Nanobody variants against a Streptomyces ACT domain-containing protein

Target sequence: MSAATQSATYAAPSEALKPRTRPRGAVLRIDVVATPLAVARVALILAHRQFDVLTMDVAAPVDGLRRITIEVDTTDEIRVRQLIKFLNRSLEVVKVVWRNG

Starting nanobody sequence: EVQLLESGGGEVQPGGSLRLSCAASGFAVGKNLMSWYRQAPGKQREWVSTITKKGVTAYAESVKGRFTISRDNAKNTLYLQMSSLRAEDTAVYYCAKIDDLDSDGELPELDPYWGQGTLVTVKP

The site on this Streptomyces ACT domain-containing protein consisted mostly of strands and loops. It combined hydrophobic target residues (Val33, Val62, Leu65, Leu91) with basic ones (Arg29, Arg67, Lys95, Arg99) and acidic ones (Asp31, Asp63). Numbering is sequential along each chain and follows no antibody scheme.

Each round compared one nanobody mutation with the reference, the best design up to that point. All structures and outcomes came from computational prediction, and none was measured in an experiment.

Round 1 tried Leu101Arg in CDR3, which was predicted to leave binding about the same. Leu101 had hydrogen-bonded through its backbone to target Arg29 and Arg67, whereas the arginine only grazed target Lys95. Binder Ser103 also lost its backbone bond to Arg67, but binder Glu106 gained one, perhaps in partial compensation.

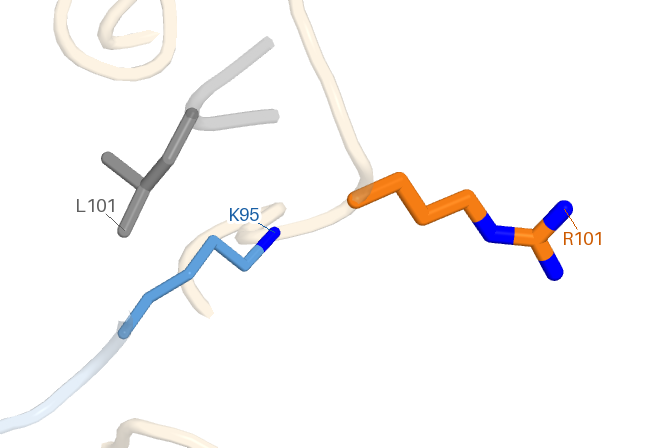
Leu101Arg near target Lys95, with the old side chain in gray, the new one in orange and the target in blue. Dashes in these pictures mark polar contacts in a single prediction; only those that persist from model to model count as bonds in the text.

In round 2, Leu101Tyr made no appreciable difference to predicted stability. The backbone bonds gave way to faint contact with target Arg29, Asp31, Arg67, Val94 and Lys95. With aliphatic, basic and aromatic residues performing alike, this side chain seemed to matter little, and the starting design remained the reference.

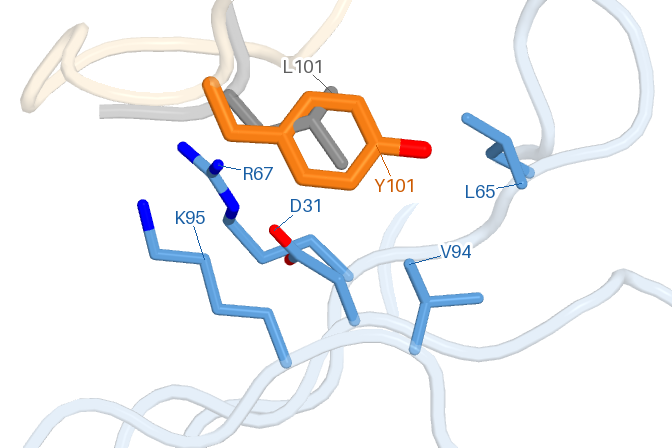
Leu101Tyr with target Asp31, Leu65, Arg67, Val94 and Lys95.

Round 3 introduced Glu106Pro in CDR3, which was predicted to stabilize the complex and became part of the reference. Both glutamate and proline only brushed target Arg67, so direct contact did not explain the gain. Proline restricts the backbone and may have favored a loop shape suited to the site.

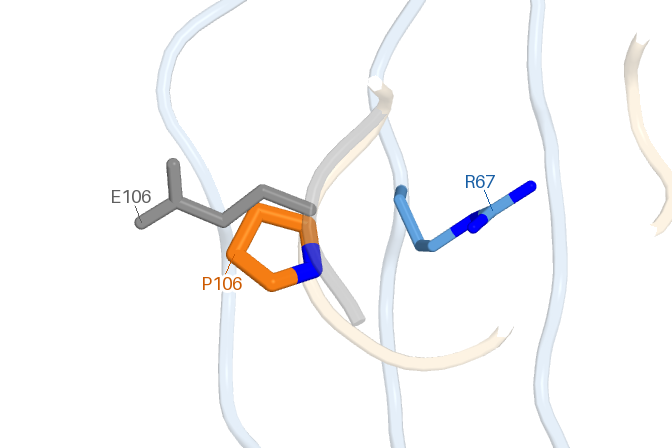
Glu106Pro beside target Arg67.

Asp104Ala, in round 4, was predicted to destabilize the complex severely. In the reference, this CDR3 aspartate formed salt bridges with target Arg29 and Arg99 and lay against the latter. The alanine variant could not be placed reliably on the target, suggesting that the carboxylate helped anchor the loop to this basic patch.

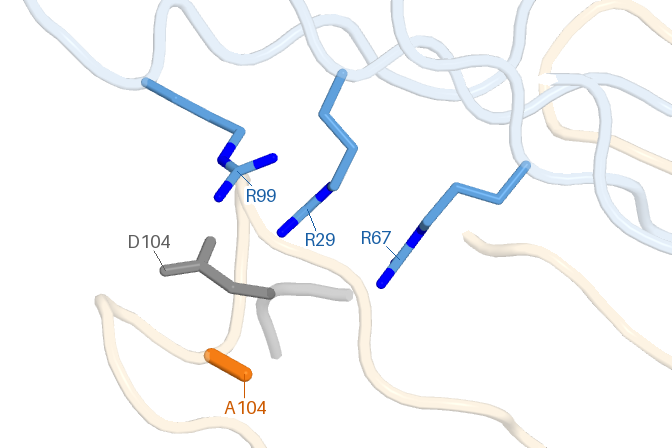
Asp104Ala overlaid on the reference pose, with target Arg29, Arg67 and Arg99.

Round 5 moved to CDR2 with Lys54Met, and the variant was predicted to bind more weakly. The lysine had hydrogen-bonded to the backbone of target Asn88, Ser90 and Val93, near the end of a helix, while resting against Leu91. Methionine kept the Leu91 contact but had no ammonium group to donate those bonds, the likely cause of the decline.

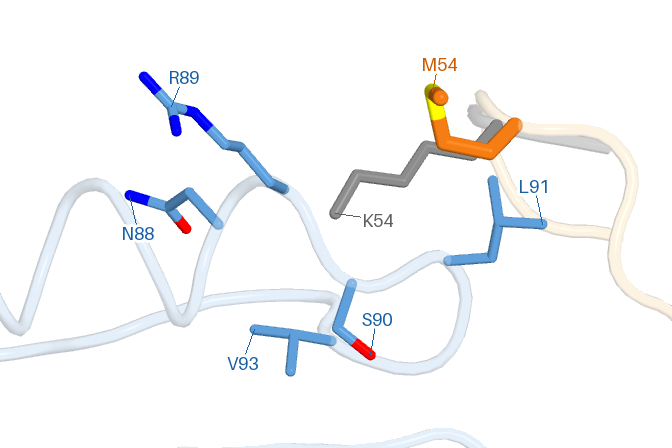
Lys54Met with target Asn88, Arg89, Ser90, Leu91 and Val93.

For Asp104Tyr in round 6, the prediction was weaker binding. The salt bridges to target Arg29 and Arg99 disappeared, and the tyrosine made only glancing contact with Arg29 and Arg67. The penalty was smaller than with alanine, but both results pointed to a need for negative charge here.

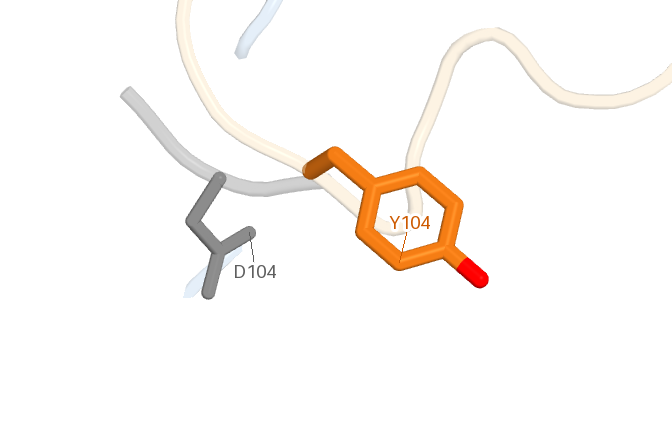
Asp104Tyr, with the reference nanobody overlaid on the variant's pose.

Round 7 tested Ser103Trp in CDR3, and predicted stability was essentially unchanged. Serine had made backbone hydrogen bonds to target Arg29 and Arg67, and tryptophan kept the one to Arg67. Its large ring found no substantial packing, which may be why it offered no advantage.

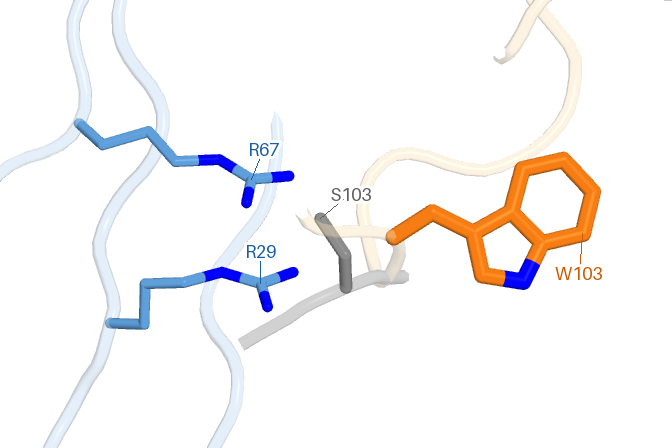
Ser103Trp beside target Arg29 and Arg67.

The CDR1 mutation Leu33Tyr, in round 8, was predicted to destabilize the complex. Tyrosine preserved the leucine's contact with target Leu65 and also reached Val94, but binder Leu110 no longer sat against target Asp63. The larger ring may have disturbed the neighboring fit by more than its new contact was worth.

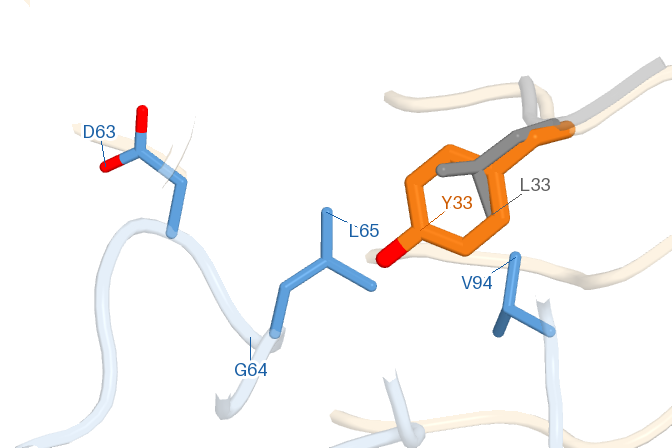
Leu33Tyr with target Asp63, Gly64, Leu65 and Val94.

With Ser103Tyr in round 9, the nanobody was predicted to bind about as tightly as the reference. The backbone bonds to target Arg29 and Arg67 survived, and binder Asp100 gained a salt bridge to target Lys95. That added pairing brought no evident net benefit, and serine stayed.

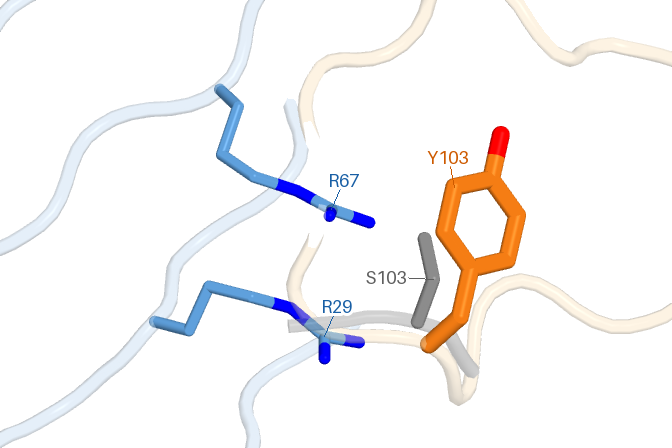
Ser103Tyr beside target Arg29 and Arg67.

Round 10 placed Ala58Phe in CDR2 and gave a complex predicted to be less stable. Alanine had scarcely reached target Val33, while phenylalanine lay against Val33, Thr35, Leu91 and Glu92. However, the binder's framework Trp47 lost its hydrogen bond to the target Asp63 backbone, and binder Val56 lost its packing against Val33. The ring apparently displaced interactions more useful than its own.

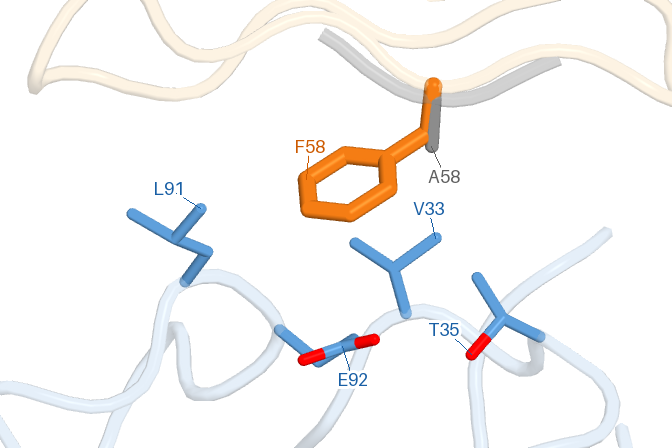
Ala58Phe with target Val33, Thr35, Leu91 and Glu92.

In round 11, Ser103Leu was predicted to weaken binding greatly. No dependable model of the complex emerged, so the fate of the backbone bonds to target Arg29 and Arg67 was unknown. The contacts did not explain this result, and neither bulk nor loss of the serine hydroxyl was a sufficient reason, since tryptophan and tyrosine had been tolerated.

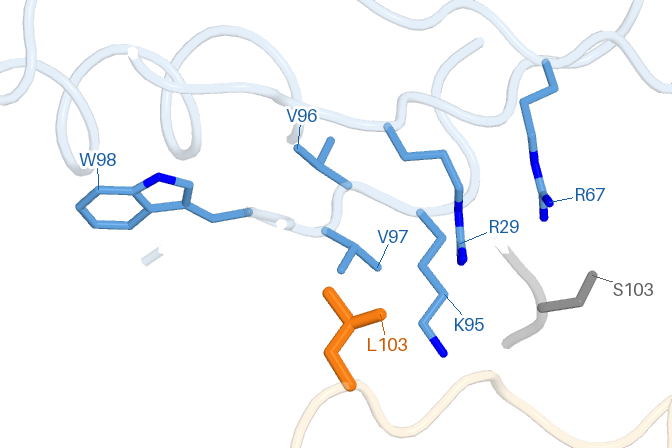
Ser103Leu overlaid on the reference pose, with target Arg29, Arg67 and Lys95 through Trp98.

Lys54Glu followed in round 12 and was predicted to destabilize the complex sharply, leaving the nanobody's position uncertain. Backbone carbonyls at target Asn88, Ser90 and Val93 would suit lysine's positive hydrogen-bond donor but repel a carboxylate. That could explain why reversing the charge cost more than removing it with methionine.

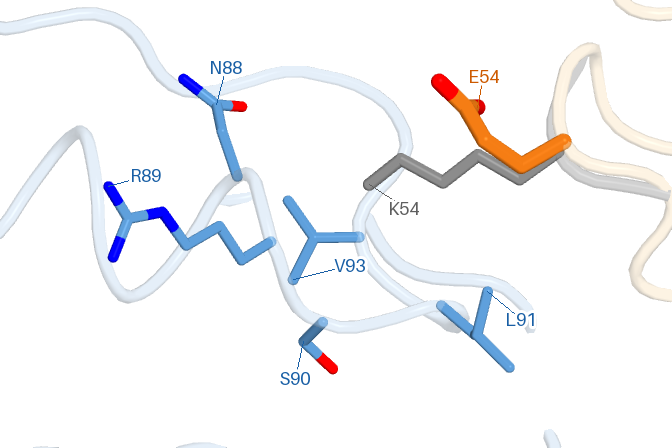
Lys54Glu overlaid on the reference pose, with target Asn88 through Leu91 and Val93.

Round 13 tried Asp102Thr in CDR3, with little effect on predicted binding. Aspartate had made a backbone hydrogen bond to target Arg29 and a salt bridge to Lys95, while threonine only skimmed both residues. This charge therefore appeared more dispensable than that of binder Asp104, although the mutation was not kept.

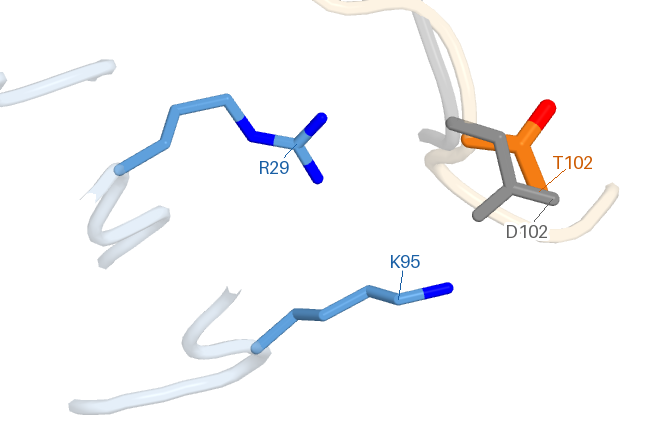
Asp102Thr with target Arg29 and Lys95.

Gly105Ala, in round 14, was predicted neither to stabilize nor to destabilize the complex. This CDR3 position kept its backbone bond to target Arg67. Binder Leu101 and Pro108 gained packing against target Lys95 and Val62, respectively, while binder Ser103 lost its backbone bond to Arg67 and binder Leu110 its contact with target Asp63. The changes seemed to cancel, and glycine remained.

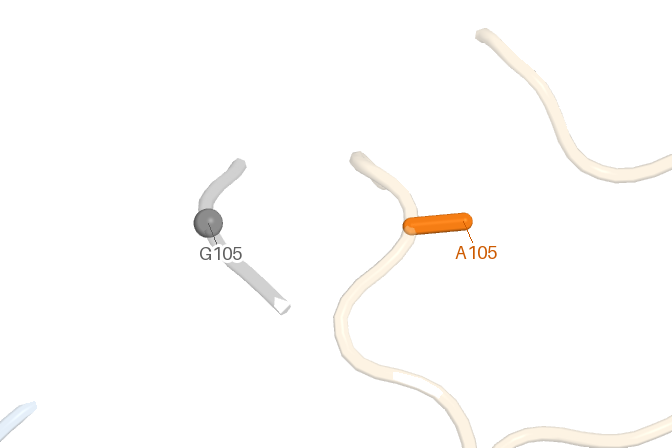
Gly105Ala, with the reference nanobody overlaid on the variant's pose.

Round 15 made the CDR2 mutation Thr52Ser, and the variant was predicted to bind more tightly. Threonine had been in marginal contact with target Val33 and Val94, and serine was similarly peripheral to Val33 and Leu91. Removing a methyl group may have eased the local fit, but the contacts gave no clear reason. Ser52 joined Pro106 in the reference.

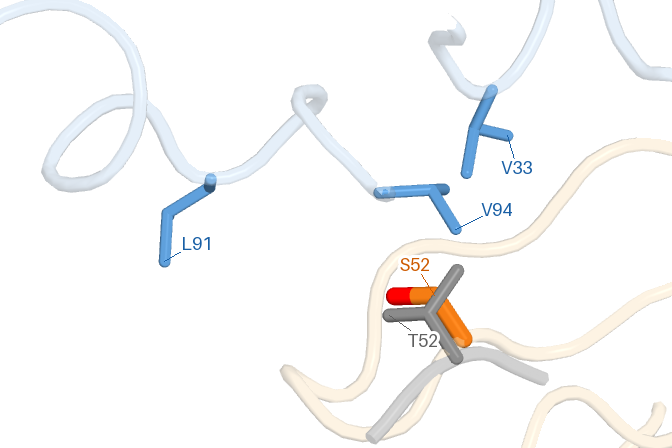
Thr52Ser with target Val33, Leu91 and Val94.

In round 16, Asp100Leu in CDR3 was predicted to stabilize the complex and was carried forward. The aspartate had no persistent target contact, whereas leucine settled against target Asp31, Leu65 and Lys95. It probably helped by burying nonpolar surface and removing a negative charge near Asp31.

The surrounding loop contacts shifted too. Binder Asp102 gained a salt bridge to target Arg29 as binder Leu101 lost its backbone bond there. Binder Leu107 traded packing against target Leu65 and Arg66 for a backbone bond to Arg67, and binder Pro108 took up contact with Leu65.

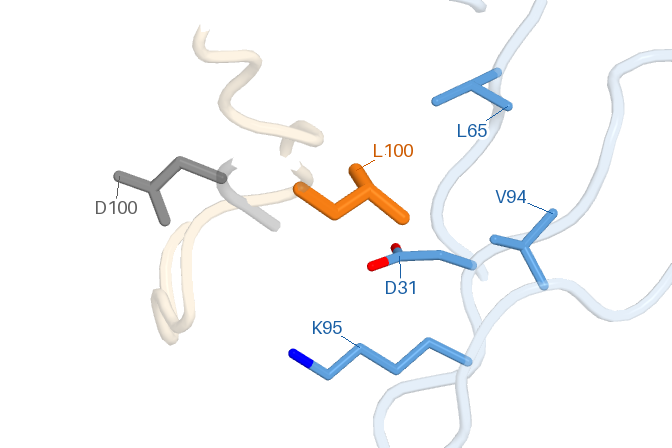
Asp100Leu with target Asp31, Leu65, Val94 and Lys95.

The best design overall was Thr52Ser + Asp100Leu + Glu106Pro. It was predicted to bind far more tightly than the starting nanobody, with a confidently modelled interface.

Final nanobody sequence: EVQLLESGGGEVQPGGSLRLSCAASGFAVGKNLMSWYRQAPGKQREWVSTISKKGVTAYAESVKGRFTISRDNAKNTLYLQMSSLRAEDTAVYYCAKIDLLDSDGPLPELDPYWGQGTLVTVKP

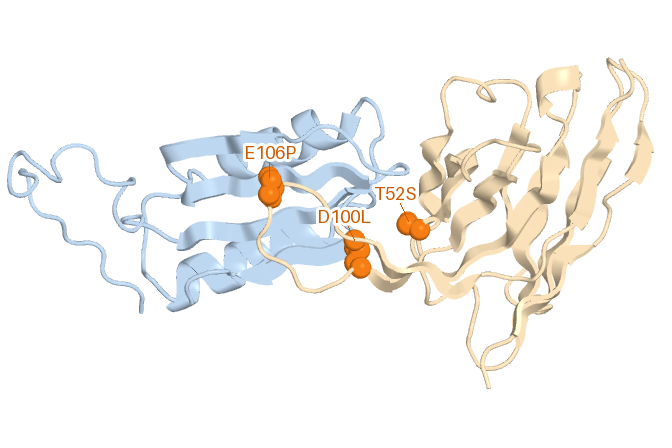
The whole final complex, with the target in pale blue, the nanobody in pale orange and the side chains that differ from the start as orange spheres.

Against this target, the predictions favored a binder with a positive hydrogen-bond donor at position 54, facing the target backbone at Asn88, Ser90 and Val93, and a carboxylate at 104, facing target Arg99. They also preferred hydrophobic leucine at 100, small serine at 52 and proline at 106. In the final model, the CDR3 backbone at 103, 105 and 107 bonded to target Arg67, and binder Leu33, Leu100, Pro108 and Leu110 gathered around target Leu65. Binder Tyr37, Trp47 and Thr50 hydrogen-bonded to target Asp63, and binder Val56 covered target Val33 and Leu91, though these positions were never varied.

The predictions disfavored removing or reversing the charge at binder position 54, removing it at 104, adding aromatic bulk at 33 or 58, and placing leucine at 103. The mutations tried at 101, 102 and 105, like the aromatic residues at 103, were tolerated but brought no predicted gain.